# Editing a helical minibinder against bacterial acylphosphatase

The binder covered a patch of bacterial acylphosphatase where a glycine-containing loop ran into a helix bearing charged side chains, flanked by a proline-containing loop and the C-terminal end of the chain. The starting minibinder had 92 residues and met this surface with its first and third helices. All structures and binding outcomes here were predictions, with no experimental measurement behind them.

Target sequence: MRRWEIDVQGKVQGVLFRASARDVAKKLGLKGYAMNCGDGTVHISVEGPEEQLDQFLQWCHQGPPAAVVTAVDHKISEPVGYQEFFIKR

Starting binder: MEKVKRKIYELAQVLENIMDELIEKEGDHDTTSLERLLSKFEGLFKELIVLVKEAANGEEGLSAEEADWVRRNIQALIKYYNEYKRAIKAMQ

This is the structural model for those sequences.
Amino acid sequence: MRRWEIDVQGKVQGVLFRASARDVAKKLGLKGYAMNCGDGTVHISVEGPEEQLDQFLQWCHQGPPAAVVTAVDHKISEPVGYQEFFIKR
Amino acid sequence: MEKVKRKIYELAQVLENIMDELIEKEGDHDTTSLERLLSKFEGLFKELIVLVKEAANGEEGLSAEEADWVRRNIQALIKYYNEYKRAIKAMQ
Repeated sequence: MRRWEIDVQGKVQGVLFRASARDVAKKLGLKGYAMNCGDGTVHISVEGPEEQLDQFLQWCHQGPPAAVVTAVDHKISEPVGYQEFFIKR
Repeated sequence: MEKVKRKIYELAQVLENIMDELIEKEGDHDTTSLERLLSKFEGLFKELIVLVKEAANGEEGLSAEEADWVRRNIQALIKYYNEYKRAIKAMQ
């Protein structure tokens, strides 16, 4: 069980990134949240098994169909114990 | 033309926020609230289509890249709209 804090840069807001991230996380059994940030990035806090976190991160480099992802960074953190994957406004 | 394209991007962001609200309220079972959000989405989605047609019919039109972005965004919006419309109908 790990928690990754992921920052996604590019044309990533207004393209249903948060909704798509929730769908992907649910399919992978991951919990956490996705948030649009004031600087135009999407921040995702996500926790679960490392193998599924890797797959989620790989998806983040592509994003939903209308996204143009230019950078994806992540940090490893302590698990929080999220019970669901939610969208944070 | 830039003004119309800017309105398209802004409206896409508003539609995304409405969809996120629907996702957050999925478990509320307050179908009146959810139906109101869907109705708002429908109205703004129709406005989006009008603006896209206006931009496409303008002097410069839409570039291949812009048209592709619009198509992909519209497809995603329709996908989620149909999912939530179906989910709300099942609550009734």

Each step made one edit to the running best and was compared with it.

## Step 1: glutamate 16 to lysine

Binder Glu16, in helix 1, hydrogen-bonded to the backbone of target Gly14, Leu16 and Phe17 and formed a salt bridge with target Arg18. With lysine there, computed binding went down sharply, and the edit was dropped.

The variant could not be placed reliably on the target, so its contacts were unknown. Lysine probably failed because it cannot accept hydrogen bonds from backbone amides and would repel the arginine.

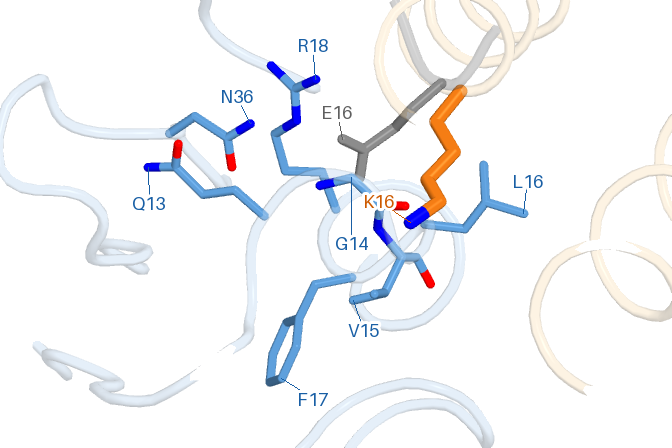
Glutamate 16 to lysine, laid onto the earlier pose, with the old side chain gray, the new one orange and target residues, including Gly14, Leu16, Phe17 and Arg18, blue. Dashes in these pictures mark polar contacts in a single prediction; the description keeps to bonds found in a majority of the models.

## Step 2: arginine 72 to tyrosine

In helix 3, binder Arg72 lay against target Pro65 and Ala66 and hydrogen-bonded to the Pro65 backbone. Tyrosine made the modelled interaction weaker and was not kept.

No dependable binding geometry emerged. A rigid ring may have been unable to reach the backbone as the flexible arginine had.

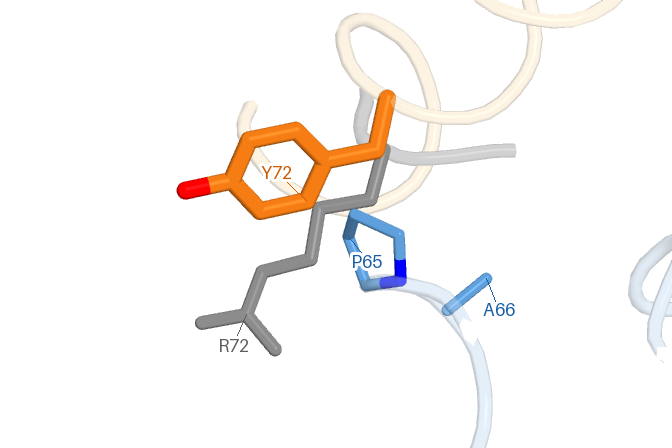
Arginine 72 to tyrosine, beside target Pro65 and Ala66.

## Step 3: glutamate 26 to phenylalanine

Binder Glu26, in the loop after helix 1, formed a salt bridge with target Arg22. Computed binding went up greatly with phenylalanine, and this variant became the running best.

Phe26 made no lasting contact with the target. Binder Glu24 gained a hydrogen bond to the backbone of target Ile87, while binder Ile23 left target Ala19 and Ile87, and binder Trp69 lost its bond to the target Ala66 backbone. These changes did not explain so large a gain; an effect on the binder's own loop was one possibility.

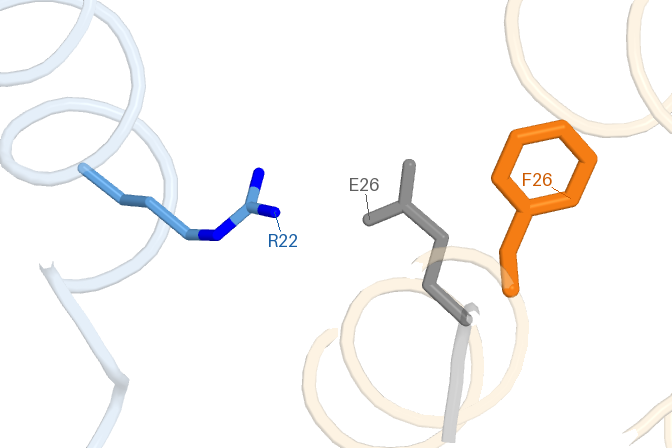
Glutamate 26 to phenylalanine, with target Arg22.

## Step 4: alanine 76 to leucine

Binder Ala76, in helix 3, only grazed target Leu16. The modelled interaction got stronger with leucine, which was carried forward alongside Phe26.

Leu76 rested against target Leu16, although binder Tyr80 lost a hydrogen bond to target Ser20. The larger nonpolar side chain probably filled a gap and shielded the target leucine from water.

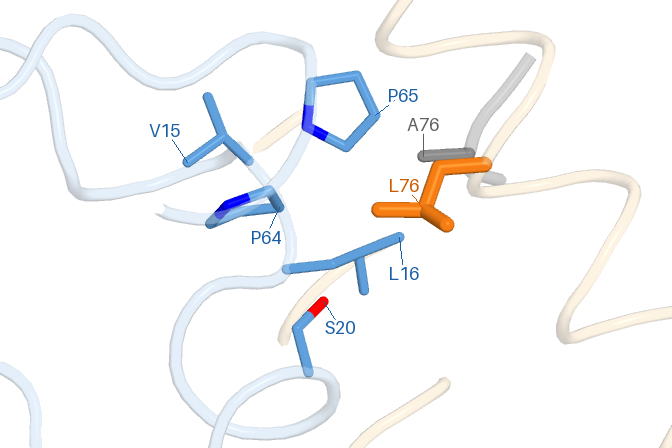
Alanine 76 to leucine, near target Leu16, Ser20 and Pro65.

## Step 5: asparagine 73 to methionine

Binder Asn73, also in helix 3, hydrogen-bonded to the backbone of target Gly14 and touched target Ala66. Methionine brought a large fall in computed binding and was discarded.

Met73 made only glancing contact with those two residues. Binder Glu24 lost its hold on target Ile87, and binder Trp69 came away from Ala66, though the Gln13 residues of the two chains gained a hydrogen bond. Exposed target backbone seemed to suit a short polar amide better than a long nonpolar chain.

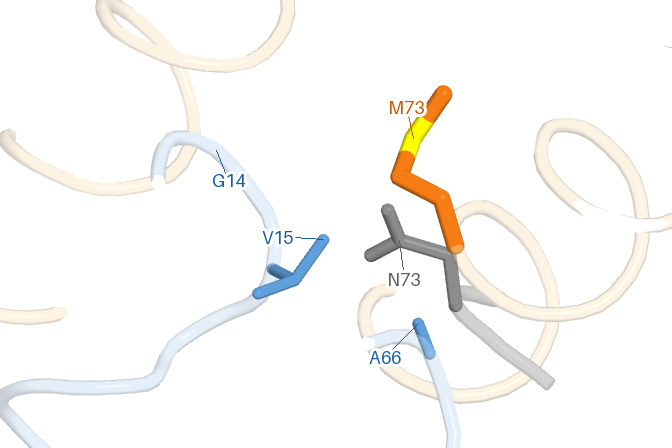
Asparagine 73 to methionine, with target Gly14, Val15 and Ala66.

## Step 6: isoleucine 23 to alanine

Near the end of helix 1, binder Ile23 leaned on target Arg22. The modelled interaction became much weaker with alanine, so isoleucine stayed.

Ala23 still touched Arg22, and binder Tyr80 regained its bond to target Ser20. However, binder Glu24 and Trp69 lost contact with target Ile87 and Ala66, respectively. The bulk of isoleucine may have helped seat the surrounding interface.

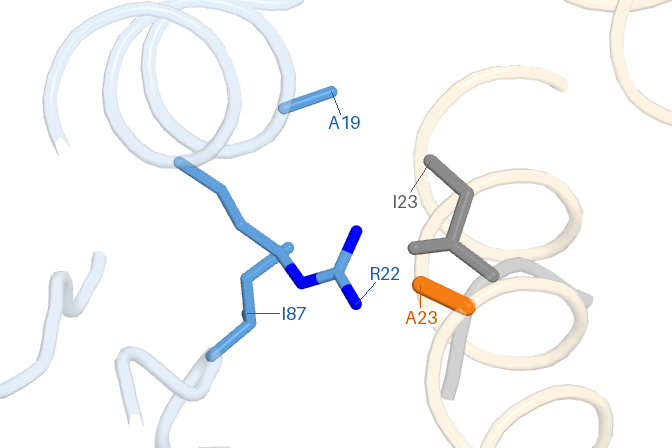
Isoleucine 23 to alanine, among target Ala19, Arg22 and Ile87.

## Step 7: aspartate 20 to threonine

Binder Asp20, in helix 1, formed a salt bridge with target Arg18 and touched target Ile87. Computed binding went down with threonine, and the running best was unchanged.

Thr20 kept the Ile87 contact but lacked the salt bridge, and binder Asn73 lost contact with target Ala66. The missing negative charge was the likely cost, since a hydroxyl is a poorer partner for arginine than a carboxylate.

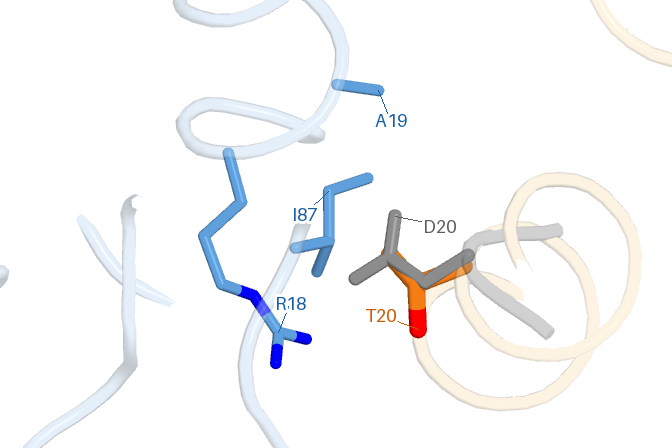
Aspartate 20 to threonine, facing target Arg18, Ala19 and Ile87.

## Step 8: asparagine 17 to aspartate

Binder Asn17, in helix 1, hydrogen-bonded to target Arg18. Aspartate left computed binding about level and was not adopted.

Asp17 turned the hydrogen bond into a salt bridge. With binder Glu16 and Asp20 already paired to that arginine, another acid may have added little once repulsion among the acids and the cost of shedding water were paid.

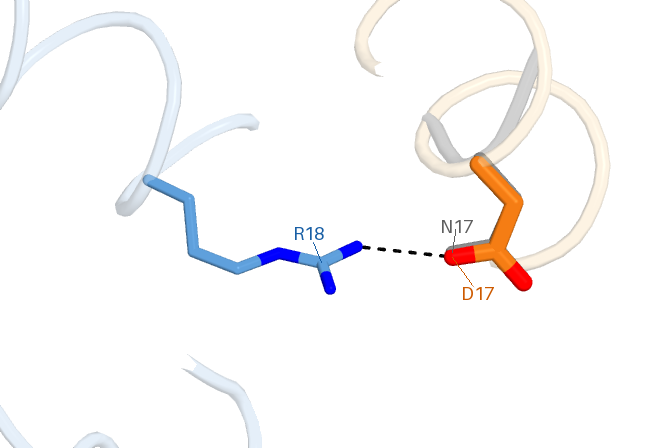
Asparagine 17 to aspartate, next to target Arg18.

## Step 9: aspartate 20 to leucine

Binder Asp20, still paired with target Arg18 and touching target Ile87, was changed to leucine. The result was a far weaker modelled interaction, and aspartate remained.

Leu20 nestled against target Ala19 and Ile87. The salt bridge disappeared, along with the bond from binder Asn17 to Arg18 and the contacts of binder Glu24 with Ile87. Added nonpolar contact apparently could not replace this polar network.

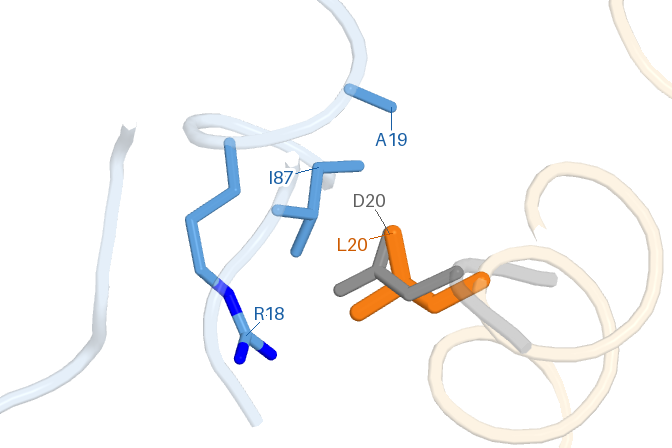
Aspartate 20 to leucine, with target Arg18, Ala19 and Ile87.

## Step 10: isoleucine 23 to leucine

Binder Ile23, resting on target Arg22, was exchanged for its isomer. Computed binding dropped steeply, and the edit was set aside.

The binder shifted, bringing Leu23 against target Arg18 and Ile87. Binder Glu16 lost its hydrogen bonds to the backbone of target Gly14 and Leu16, while binder Asp20 moved in to bond with Gly14. Together with the alanine result, this suggested that position 23 depended on isoleucine's branching as well as its size.

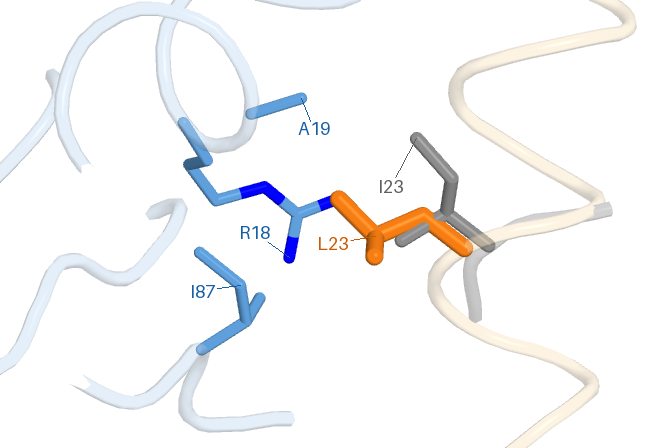
Isoleucine 23 to leucine, with the old binder laid onto the new pose beside target Arg18, Ala19 and Ile87.

## Step 11: glutamate 16 to tryptophan

In the running best, binder Glu16 hydrogen-bonded to the backbone of target Gly14 and Leu16 and paired with target Arg18. Tryptophan greatly weakened the modelled interaction and was rejected.

In a displaced pose, Trp16 lay on target Val15, Leu16 and Ala66, and binder Glu24 formed a salt bridge with Arg18. Like lysine, tryptophan lacked the carboxylate that probably anchored helix 1 to the target loop.

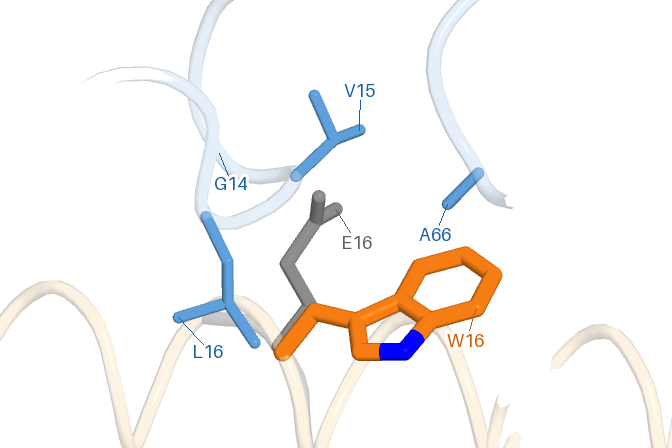
Glutamate 16 to tryptophan, with the old binder laid onto the new pose near target Gly14, Val15, Leu16 and Ala66.

## Step 12: asparagine 17 to glutamine

This edit lengthened binder Asn17, a hydrogen-bond partner of target Arg18, by one methylene group. Computed binding went down by a wide margin, and asparagine was retained.

Gln17 touched target Gly14 and no longer bonded to Arg18. Because the similarly sized aspartate had been tolerated, length seemed to matter more than charge here, though one lost bond hardly explained the size of the fall.

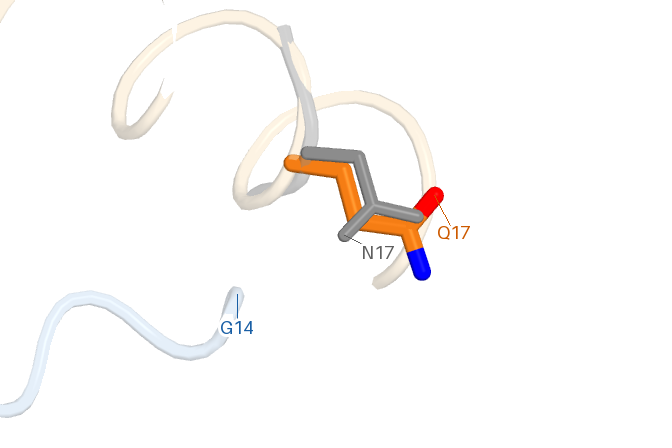
Asparagine 17 to glutamine, with the old binder laid onto the new pose by target Gly14.

## Step 13: aspartate 20 to isoleucine

Isoleucine replaced binder Asp20, which contacted target Arg18 and Ile87. The modelled interaction got weaker, and the running best stood.

Ile20 touched Ile87 but could not pair with Arg18, and binder Asn17 also lost that arginine. Binder Glu24 traded Ile87 for a salt bridge with target Arg89. Threonine, leucine and isoleucine had all removed the charge, their likely shared defect.

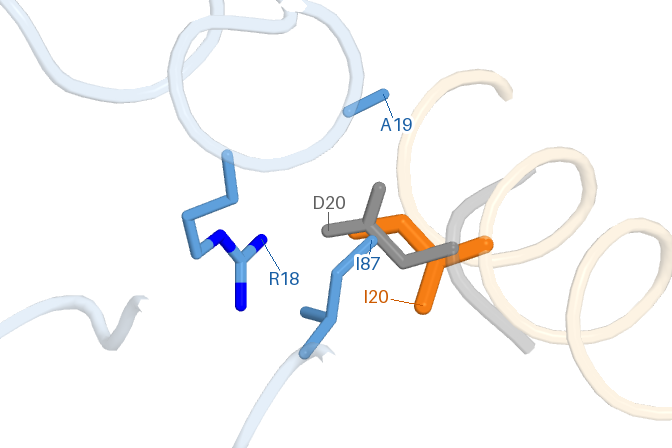
Aspartate 20 to isoleucine, beside target Arg18, Ala19 and Ile87.

## Step 14: leucine 76 to aspartate

Binder Leu76 sat against target Leu16. With aspartate in its place, computed binding fell heavily, so leucine was kept.

Asp76 contacted target Leu16 and Pro65, and binder Glu24 again moved from target Ile87 to Arg89. Burying a charge between nonpolar residues was probably costly, consistent with leucine's earlier advantage over alanine.

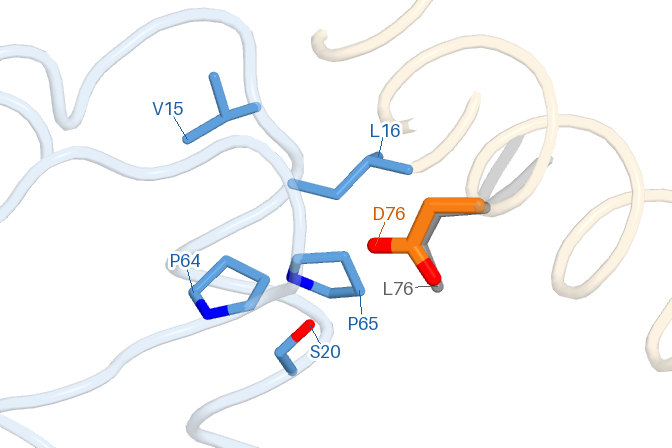
Leucine 76 to aspartate, near target Val15, Leu16 and Pro65.

## Step 15: leucine 37 to lysine

Binder Leu37, in helix 2, had no persistent contact with the target. Lysine made the modelled interaction stronger and joined Phe26 and Leu76 in the running best.

Lys37 also stayed clear of the target, but the pose changed. Binder Tyr9 reached target Val15 and Ala66, and binder Ala12 met target Leu16. Binder Asn17, Met19 and Asp20 lost their respective contacts with target Arg18, Leu16 and Ile87. The edit may have adjusted how the helices fitted together, but the contacts did not establish a cause.

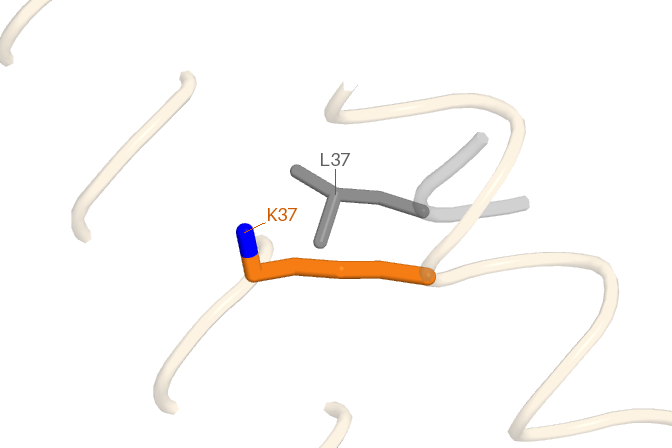
Leucine 37 to lysine, with the old binder laid onto the new pose and no target residue near enough to draw.

## Step 16: lysine 79 to arginine

Binder Lys79, in helix 3, formed a salt bridge with target Asp23. Computed binding hardly moved with arginine, and lysine stayed.

Arg79 made the same bridge, while a backbone hydrogen bond between binder Asp20 and target Arg89 was lost. Either positive side chain appeared to serve.

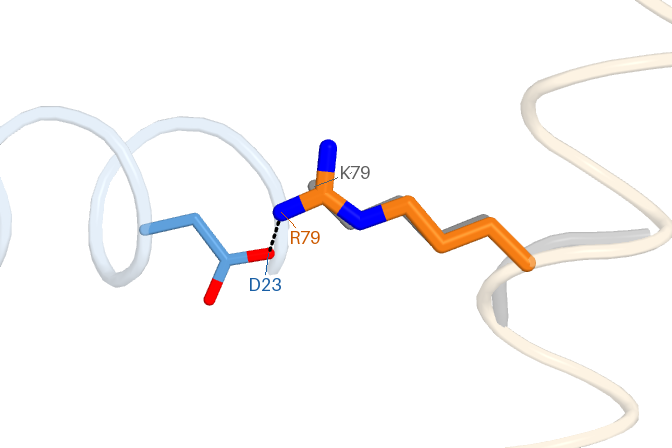
Lysine 79 to arginine, opposite target Asp23.

## Step 17: glutamate 24 to glutamine

Binder Glu24, in helix 1, now lay along target Arg89 and formed a salt bridge with it. The modelled interaction was essentially unchanged by glutamine, which was not carried forward.

Gln24 stayed against Arg89 without the bridge, and the backbone bond between binder Asp20 and Arg89 again disappeared. This charge pair probably contributed little.

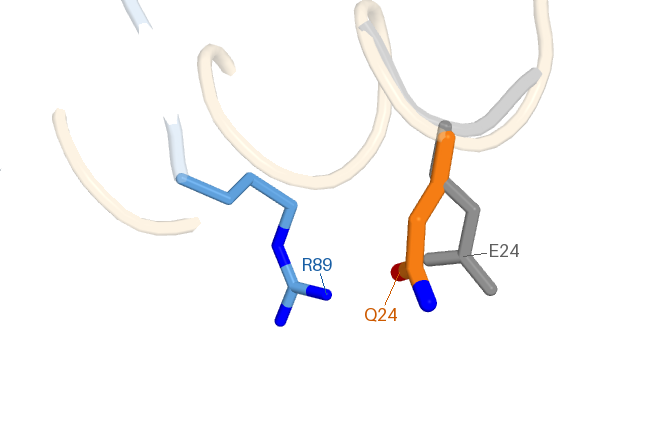
Glutamate 24 to glutamine, alongside target Arg89.

## Step 18: tyrosine 9 to glutamate

Binder Tyr9, in helix 1, rested on target Lys11, Val15 and Ala66. With glutamate, computed binding held roughly steady, and tyrosine remained.

Glu9 exchanged those contacts for a salt bridge with Lys11, and binder Asp20 lost its backbone bond with target Arg89. The new charge pair may have roughly offset the lost ring contacts.

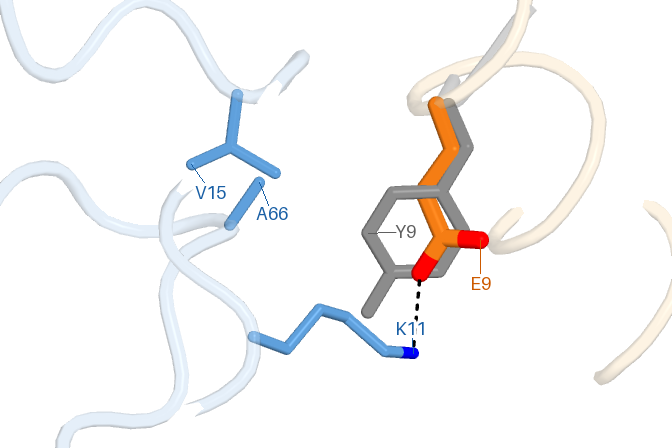
Tyrosine 9 to glutamate, with target Lys11, Val15 and Ala66.

## The resulting design

The best design overall carried glutamate 26 to phenylalanine, alanine 76 to leucine and leucine 37 to lysine. Its computed binding was far above that of the start, and its interface was predicted with confidence.

Final binder: MEKVKRKIYELAQVLENIMDELIEKFGDHDTTSLERKLSKFEGLFKELIVLVKEAANGEEGLSAEEADWVRRNIQLLIKYYNEYKRAIKAMQ

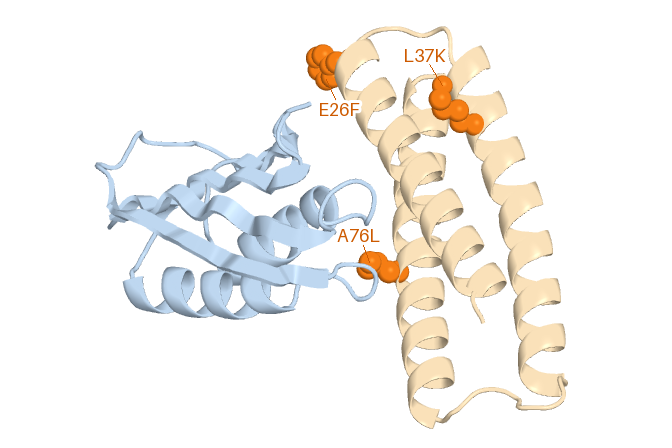
The whole final complex, with the target pale blue, the binder pale orange and the side chains that differ from the start as orange spheres.

## What the predictions favored

On binder helix 1, the predictions favored glutamate at 16, facing the target's loop backbone and Arg18, and aspartate at 20, sharing that arginine. They preferred isoleucine at 23 and a short asparagine or aspartate at 17. On helix 3, they favored leucine at 76 against target Leu16, and arginine at 72 and asparagine at 73 beside the target loops. These preferences were tested before Lys37 shifted the pose. Binder Tyr80 also made broad contact with target Leu16, Ala19, Ser20 and Asp23, but was never edited.

There was latitude at binder positions 9 and 24, and either lysine or arginine at 79 suited target Asp23. Binder Phe26 and Lys37 raised computed binding without lasting target contacts, so positions outside the interface also deserved attention.

The predictions argued against removing the acids at binder positions 16 and 20, lengthening 17, shrinking or reshaping 23, placing tyrosine at 72 or methionine at 73, and burying an acid at 76.